Engineer: The target is a macro domain-containing protein from Pseudomonadota.

Target sequence: MSTPEIIFVFGSNVNGFHAGGAARYALDHYGAIWGAGYGLQGNAYAIPTMDHEMQTLSVDAIADHVAEFISFARERQQMSFLVTAIGCGIAGHDPADIGPLFAGVPENVFLSGKLTAALR

Starting minibinder: MKDEIEKLMKNPKKFRKFAELFLDLVYQLKPDNSMSPEEFDAEMEERYKVLEKKAKRVAKEILSE

In silico complex, binder last:
Amino acid sequence: MSTPEIIFVFGSNVNGFHAGGAARYALDHYGAIWGAGYGLQGNAYAIPTMDHEMQTLSVDAIADHVAEFISFARERQQMSFLVTAIGCGIAGHDPADIGPLFAGVPENVFLSGKLTAALR
Amino acid sequence: MKDEIEKLMKNPKKFRKFAELFLDLVYQLKPDNSMSPEEFDAEMEERYKVLEKKAKRVAKEILSE
């Protein structure tokens, strides 16, 4: 029993209105759940980056959600988490501000090239 | 592209390289500010086809290394 479960990690709004970008892709292909703005859903994981009014969360607020994600991932080494550049699409943050939030992630977390480049 | 991903997962370095490139392709799905909502919805199917084609090509190239 050795096939890792792939989890697509995307940036969400807290209402779970997965209407575009990576969130729409997660809805269509990874079983993300319309109306669910947080956490594991199907083969996807939502990290909130926008609030109930579709306003961008601060980097500090996103950092709290990222820390929760990292804790979740550490406990689930059987899963492989593929992390999009959350907060950098519709939410509009610079990858240089988001990438450092992922410093020290476990080996089962796979970052986009945009986030990896920002960690240097 | 299930077969390619299964092969890639047998080699952690290749899988990590694939994941980085694939996830950068997904970033390109973000809305274009010049599109109306109706134009964007109509294009999503084509954008998914382009994404999957590019991702499969990337996977095959990495497997051949």
């Amino acid at each position: 029993m050795s096939t890792p479960e792939i989890i697509f990690v995307f940036g969400s709004n807290v209402n779970g209105f997965h209407a575009g970008g990576a969130a729409r892709y997660a809805l269509d292909h990874y079983g993300a759940i319309w109306g669910a703005g947080y956490g594991l859903q199907g083969n996807a994981y939502a990290i909130p980056t926008m609030d109930h009014e579709m306003q961008t969360l601060s980097v500090d607020a996103i950092a709290d959600h990222v820390a929760e994600f990292i804790s979740f991932a550490r406990e689930r080494q059987q899963m492989s988490f593929l992390v999009t550049a959350i907060g950098c699409g519709i939410a509009g943050h610079d990858p240089a501000d988001i990438g450092p939030l992922f410093a020290g992630v476990p080996e089962n977390v796979f970052l986009s090239g945009k986030l990896t480049a920002a960690l240097r | 592209m299930k077969d390619e991903i299964e092969k890639l997962m047998k080699n952690p370095k290749k899988f990590r390289k694939f994941a980085e490139l694939f996830l950068d392709l997904v970033y390109q799905l973000k809305p274009d500010n010049s599109m109306s909502p109706e134009e964007f919805d109509a294009e999503m199917e084509e954008r998914y086809k382009v994404l999957e084609k590019k991702a499969k090509r990337v996977a095959k190239e990495i497997l051949s290394e």

Analyst: All structures and binding outcomes here come from prediction, not measurement.

Engineer: The first trial pairs V26L in the binder's second helix with Y48F in its third. What happens?

Analyst: The pair is predicted to be damaging. L26 keeps target F8 and Y25 but loses A22. F48 reaches target R24 but, lacking a hydroxyl, gives up the hydrogen bond to D28. Binder E20 also loses its backbone bond to target G113. Either substitution could be responsible.

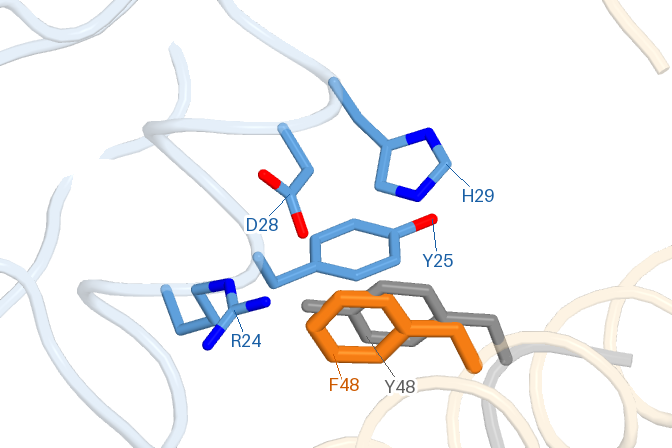
Y48F beside target R24, Y25, D28 and H29, with the old side chain gray, the new one orange and the target's residues blue. Here and below, any dashes link polar atoms that lie close in one sampled model; only those that persist from model to model count as bonds in the text.

Engineer: What about L51Q, in the third helix?

Analyst: It is computed to be unfavorable. Leucine rests against target Y25, whereas glutamine finds no lasting contact, and binder L29 leaves target G21. The aromatic ring probably prefers a nonpolar neighbor here.

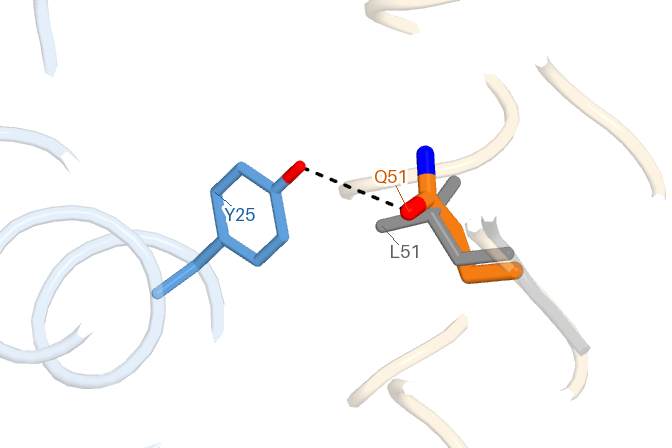
L51Q with target Y25.

Engineer: And M9F, in the first helix?

Analyst: That is predicted to be tolerated, with little change. Methionine touches target P4 and I6; phenylalanine keeps only P4, while binder E6 gains a hydrogen bond to target T3. The ring seems to add nothing.

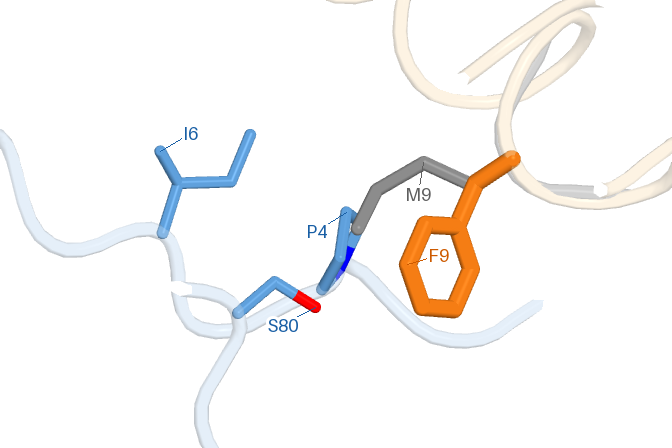
M9F near target P4, I6 and S80.

Engineer: Suppose E20D and F22H, in the second helix, come with L51M.

Analyst: Together they are predicted to be severely harmful. E20 lay against target S112 and bonded to G113 through its backbone, while F22 and L51 both met target Y25. The variant has no reliable placement, so the cause stays unresolved.

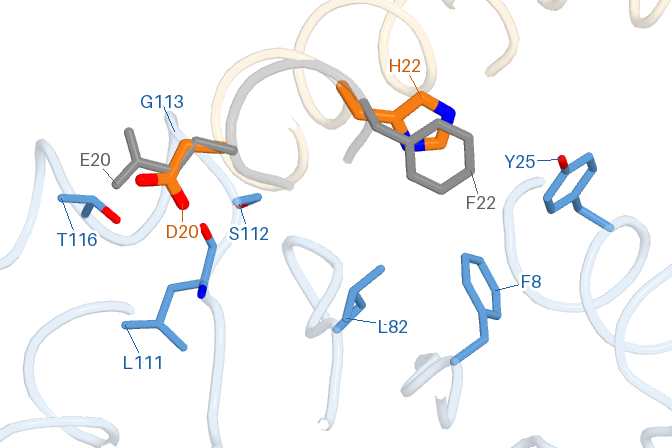
F22H and E20D laid onto the earlier design's pose, near target Y25, L82, S112 and G113.

Engineer: How about E20N with L29K, both in the second helix?

Analyst: This pair is computed to be strongly unfavorable, again leaving the binding arrangement uncertain. Asparagine suits helices less well than glutamate, and lysine brings charge where leucine covered target G21 and Y25. Either might matter.

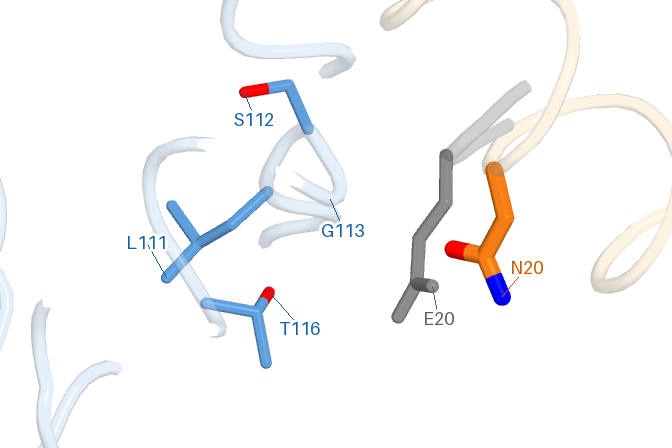
E20N beside target L111, S112, G113 and T116.

Engineer: What do R16K in the second helix and M44G in the third do?

Analyst: They are predicted to be harmful. Arginine forms a salt bridge with target E107 and hydrogen bonds to the E107 and V109 backbone; lysine retains only the packing against F110. Charge alone apparently cannot reproduce arginine's bonding. However, glycine removes a faint contact with target R24 and may loosen its helix, and binder Y48 loses its bond to target D28.

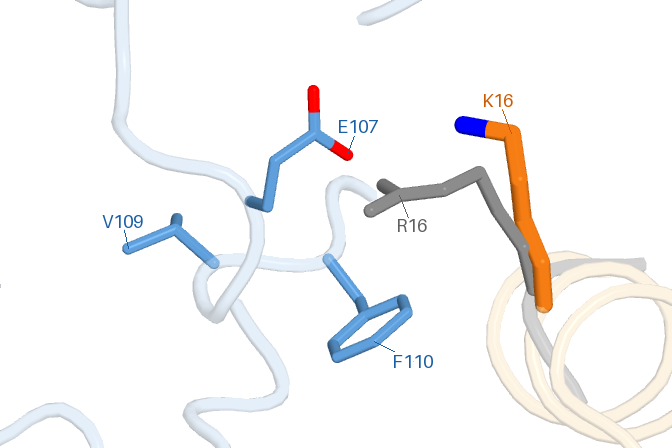
R16K with target E107, V109 and F110.

Engineer: Does combining L29M, Y48R and L51K change things?

Analyst: Yes, the combination is predicted to be very damaging. All three original residues touched target Y25, and no dependable complex emerges. Added positive charges near target R24 may be a poor match, but no substitution is isolated.

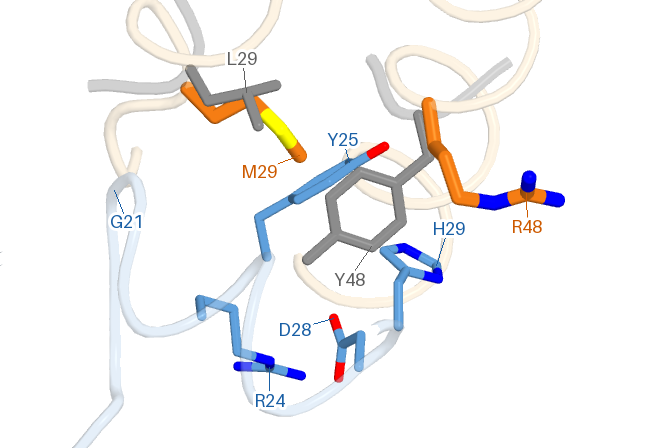
Y48R and L29M near target G21, R24, Y25, D28 and H29.

Engineer: What about L23V, midway along the second helix, with L51F?

Analyst: The result is computed to be highly unfavorable, and the binder's position becomes uncertain. L23 nestled among target F8, L82, V83, T84 and S112. Shorter, branched valine may underfill that site, though the larger ring at 51, where leucine met target Y25, could contribute.

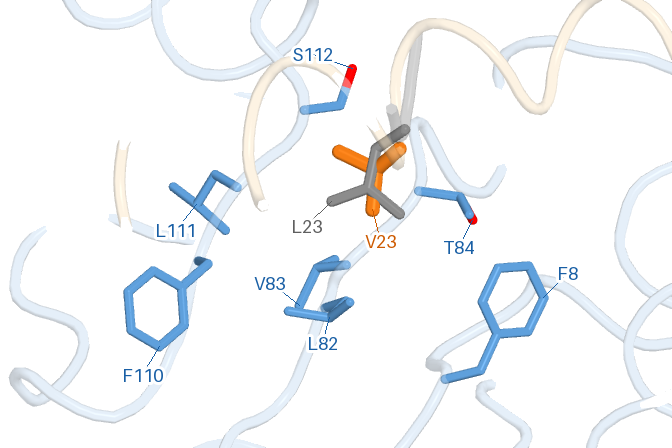
L23V among target F8, L82, V83, T84 and S112.

Engineer: And F22Y alone?

Analyst: It is predicted to be advantageous and becomes the running best. The ring still lies against target Y25 and now touches L82, while the new hydroxyl hydrogen-bonds to target Y25 and Y30. It appears to add polar partners without sacrificing aromatic packing.

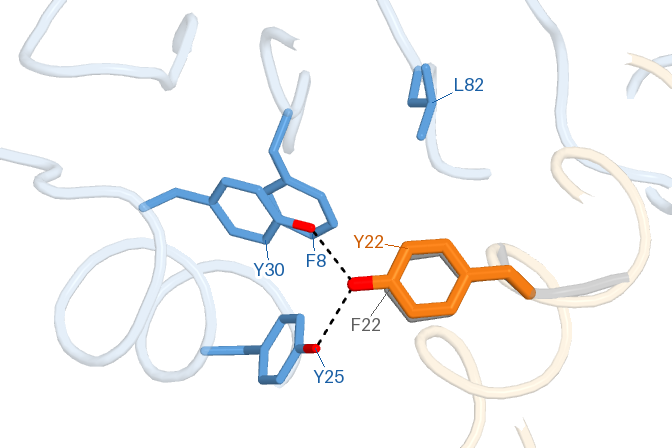
F22Y with target F8, Y25, Y30 and L82.

Engineer: On that design, how do F15Y, in the second helix, and L51F fare?

Analyst: They are predicted to be harmful. Y15 gains a hydrogen bond to target S80 and keeps F110, but loses L82. F51 still meets target Y25, while binder R16 loses its bond to target V109. A new hydrogen bond need not mean a better interface, though blame cannot be divided here.

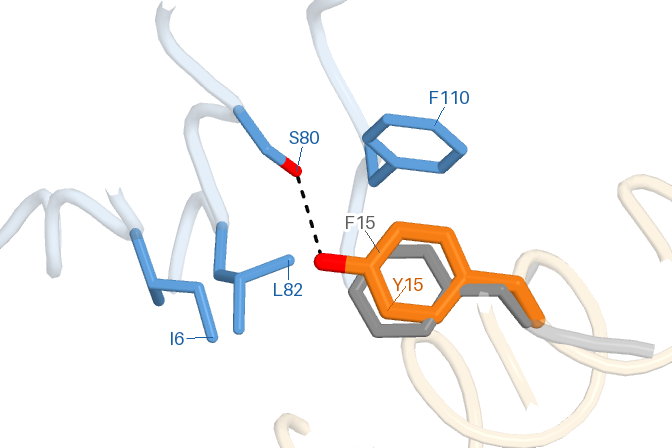
F15Y near target I6, S80, L82 and F110.

Engineer: What does L23A do by itself?

Analyst: It is predicted to be severely damaging. Alanine keeps target T84 and S112 but cannot reach F8, L82 or V83. This suggests that leucine is a hydrophobic anchor, consistent with the earlier variant containing valine.

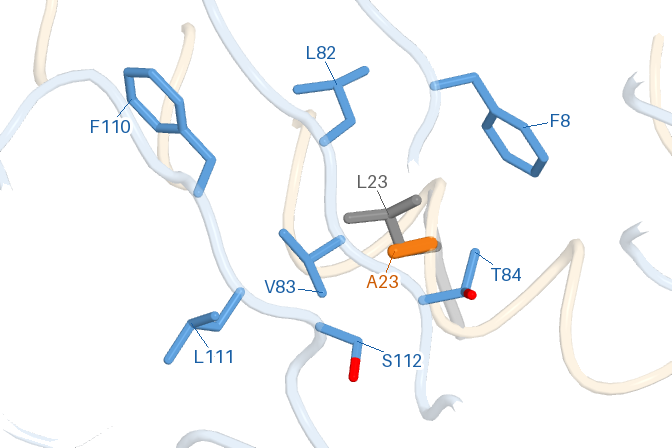
L23A among target F8, L82, V83, T84 and S112.

Engineer: How about Y48E?

Analyst: That is computed to be favorable, so it joins the running best. Glutamate still touches target Y25 and D28, but hydrogen-bonds to H29 instead of D28. Binder M44 now settles against target R24, and binder E52 against target Y25. These gains may outweigh the like charges of E48 and D28 sitting close together.

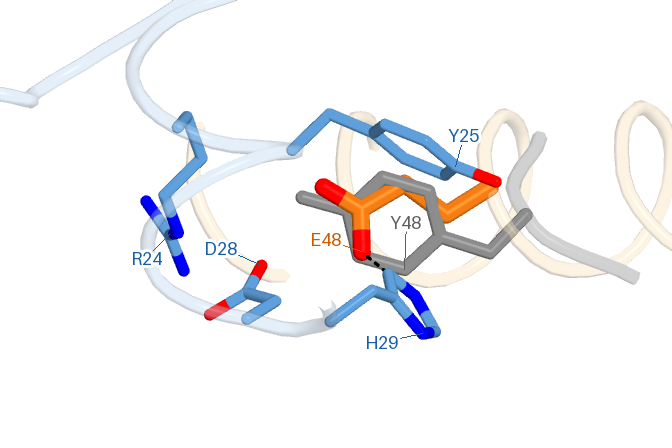
Y48E beside target R24, Y25, D28 and H29.

Engineer: Take F15W, L23V and D24A together, all in the second helix.

Analyst: The set is predicted to be extremely harmful, with no trustworthy binding geometry. It enlarges the ring facing target I6, L82 and F110, shortens the leucine anchor, and removes the carboxylate that bonded to the target backbone at G113 and K114. Any could contribute.

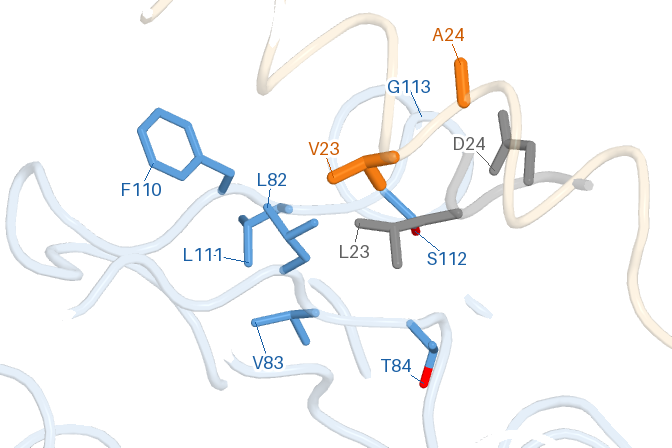
L23V and D24A near target L82, V83, T84, S112 and G113.

Engineer: What happens with E48Q?

Analyst: It is predicted to be harmless, but no improvement, so E48 stays. The neutral amide hydrogen-bonds to both target D28 and H29, while binder M44 loses target R24. The like-charge pairing may therefore have cost little.

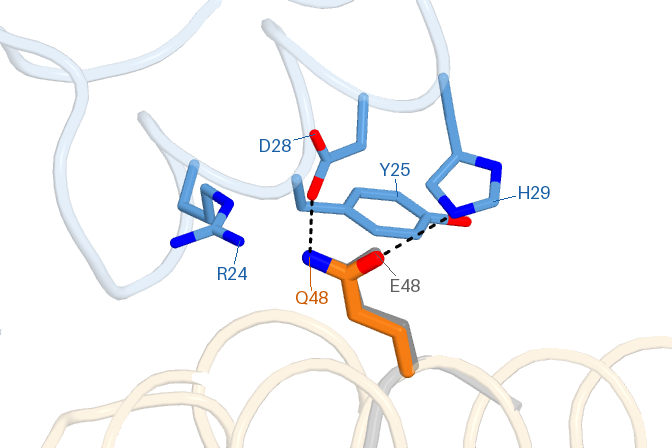
E48Q with target R24, Y25, D28 and H29.

Engineer: And Y27A in the second helix with F40Q in the third?

Analyst: Both together are predicted to be tolerated, leaving the running best unchanged. Y27 bonded to the target C88 backbone and leaned on K114; alanine only grazes K114. Q40 loses phenylalanine's contact with target G20. Those interactions seem dispensable in this design.

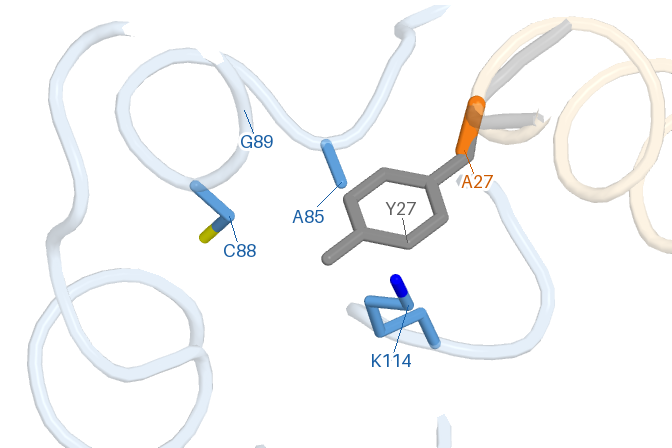
Y27A near target A85, C88, G89 and K114.

Engineer: What about M9A with E20K?

Analyst: This pair is predicted to be helpful, and both carry forward. A9 keeps target P4 but loses T3 and I6, which binder I5 now touches. K20 preserves glutamate's contacts with target S112, G113 and T116, including the backbone bond. The contacts do not explain the gain or show which substitution supplies it.

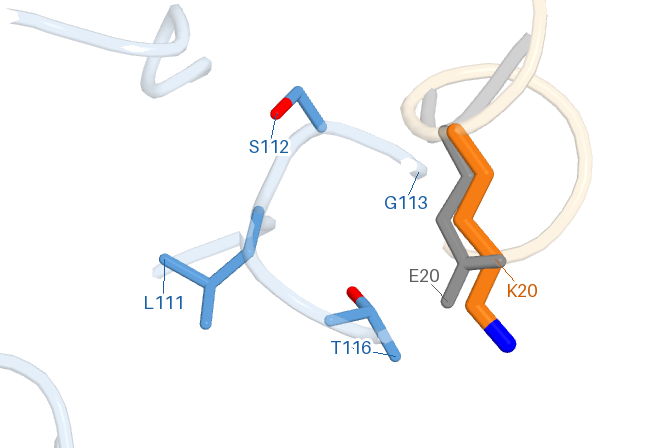
E20K beside target L111, S112, G113 and T116.

Engineer: How does E48I compare with that?

Analyst: The predicted effect is neutral, so it is not kept. Isoleucine packs against target R24 and Y25, giving up the H29 hydrogen bond but also the closeness to D28. Nonpolar packing seems to substitute adequately for polar bonding.

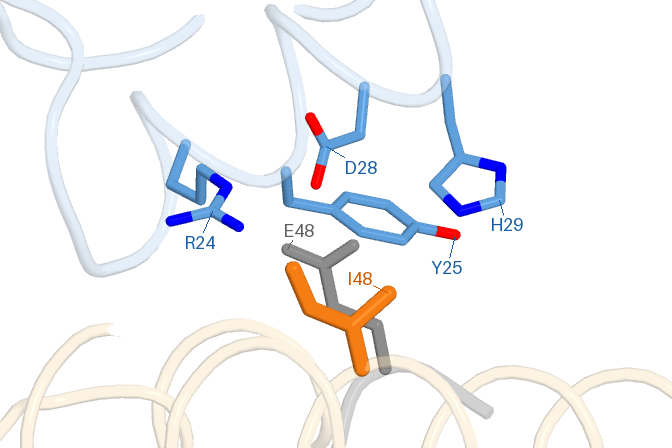
E48I with target R24, Y25, D28 and H29.

Engineer: Suppose E48I comes with M44Q and E52D, all in the third helix.

Analyst: The trio is computed to be favorable and becomes the running best. Q44 trades target R24 for packing against G20 and a hydrogen bond to the G21 backbone. I48 covers target R24, Y25 and H29, while D52 keeps glutamate's bond to Y25 and adds one to H29. Since E48I alone changed little, the gain probably needs one or both companions.

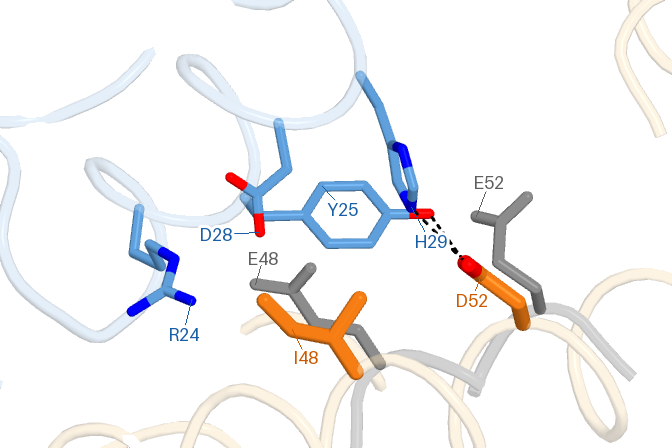
E48I and E52D near target R24, Y25, D28 and H29.

Engineer: What about E6M, in the first helix, with D24H?

Analyst: They are predicted to be damaging and are not kept. E6 rested on target T3; methionine only brushes T3, P4 and I6. Histidine loses aspartate's bonds to the target G113 and K114 backbone, and binder R16 loses its bond to target V109. Losing aspartate is a plausible cause, though it is not isolated.

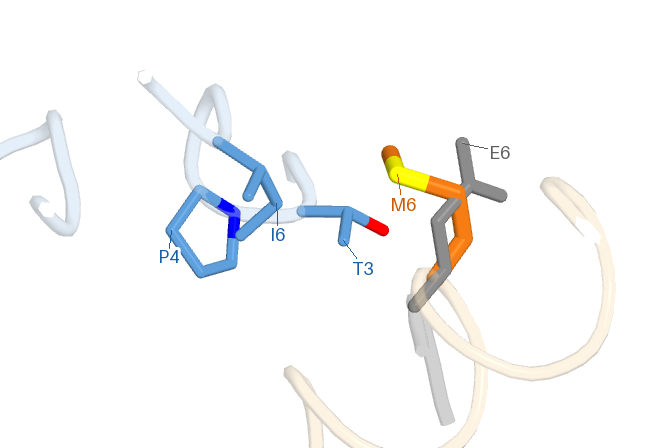
E6M near target T3, P4 and I6.

Engineer: Which design is best overall?

Analyst: The one carrying M9A, E20K, F22Y, M44Q, Y48I and E52D. It is predicted to bind far better than the start, with a confidently modelled interface.

Final sequence: MKDEIEKLAKNPKKFRKFAKLYLDLVYQLKPDNSMSPEEFDAEQEERIKVLDKKAKRVAKEILSE

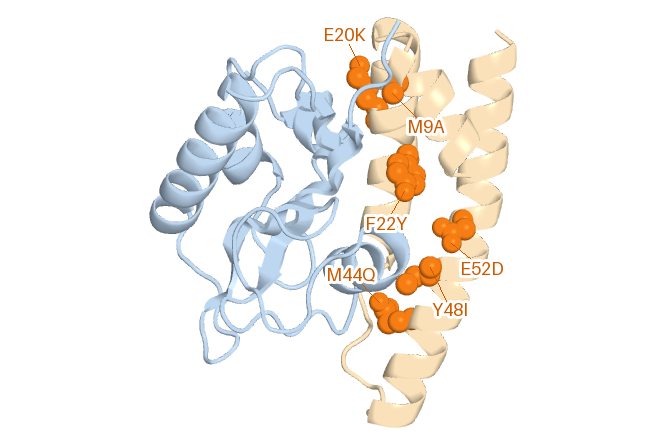
The whole final complex, with the target pale blue, the binder pale orange and side chains that differ from the start as orange spheres.

Engineer: What does this target want from a binder?

Analyst: The predictions favor leucine at binder 23 against target F8, L82 and V83, tyrosine at 22 bonding to target Y25 and Y30, and leucine at 51 against Y25. With less certainty, since they changed only in combinations, they favor F15 on the target's hydrophobic strands, R16 and D24 bonding to its backbone, and V26 and L29 beside Y25. Q44 and D52 supply polar contacts around I48, although 48 also accepts glutamate or glutamine. Positions 9, 27 and 40 appear permissive.

The predictions argue against shrinking binder L23 or putting glutamine at 51. Combinations placing aspartate or asparagine at 20, removing D24, or crowding positive charge around target Y25 also fare poorly.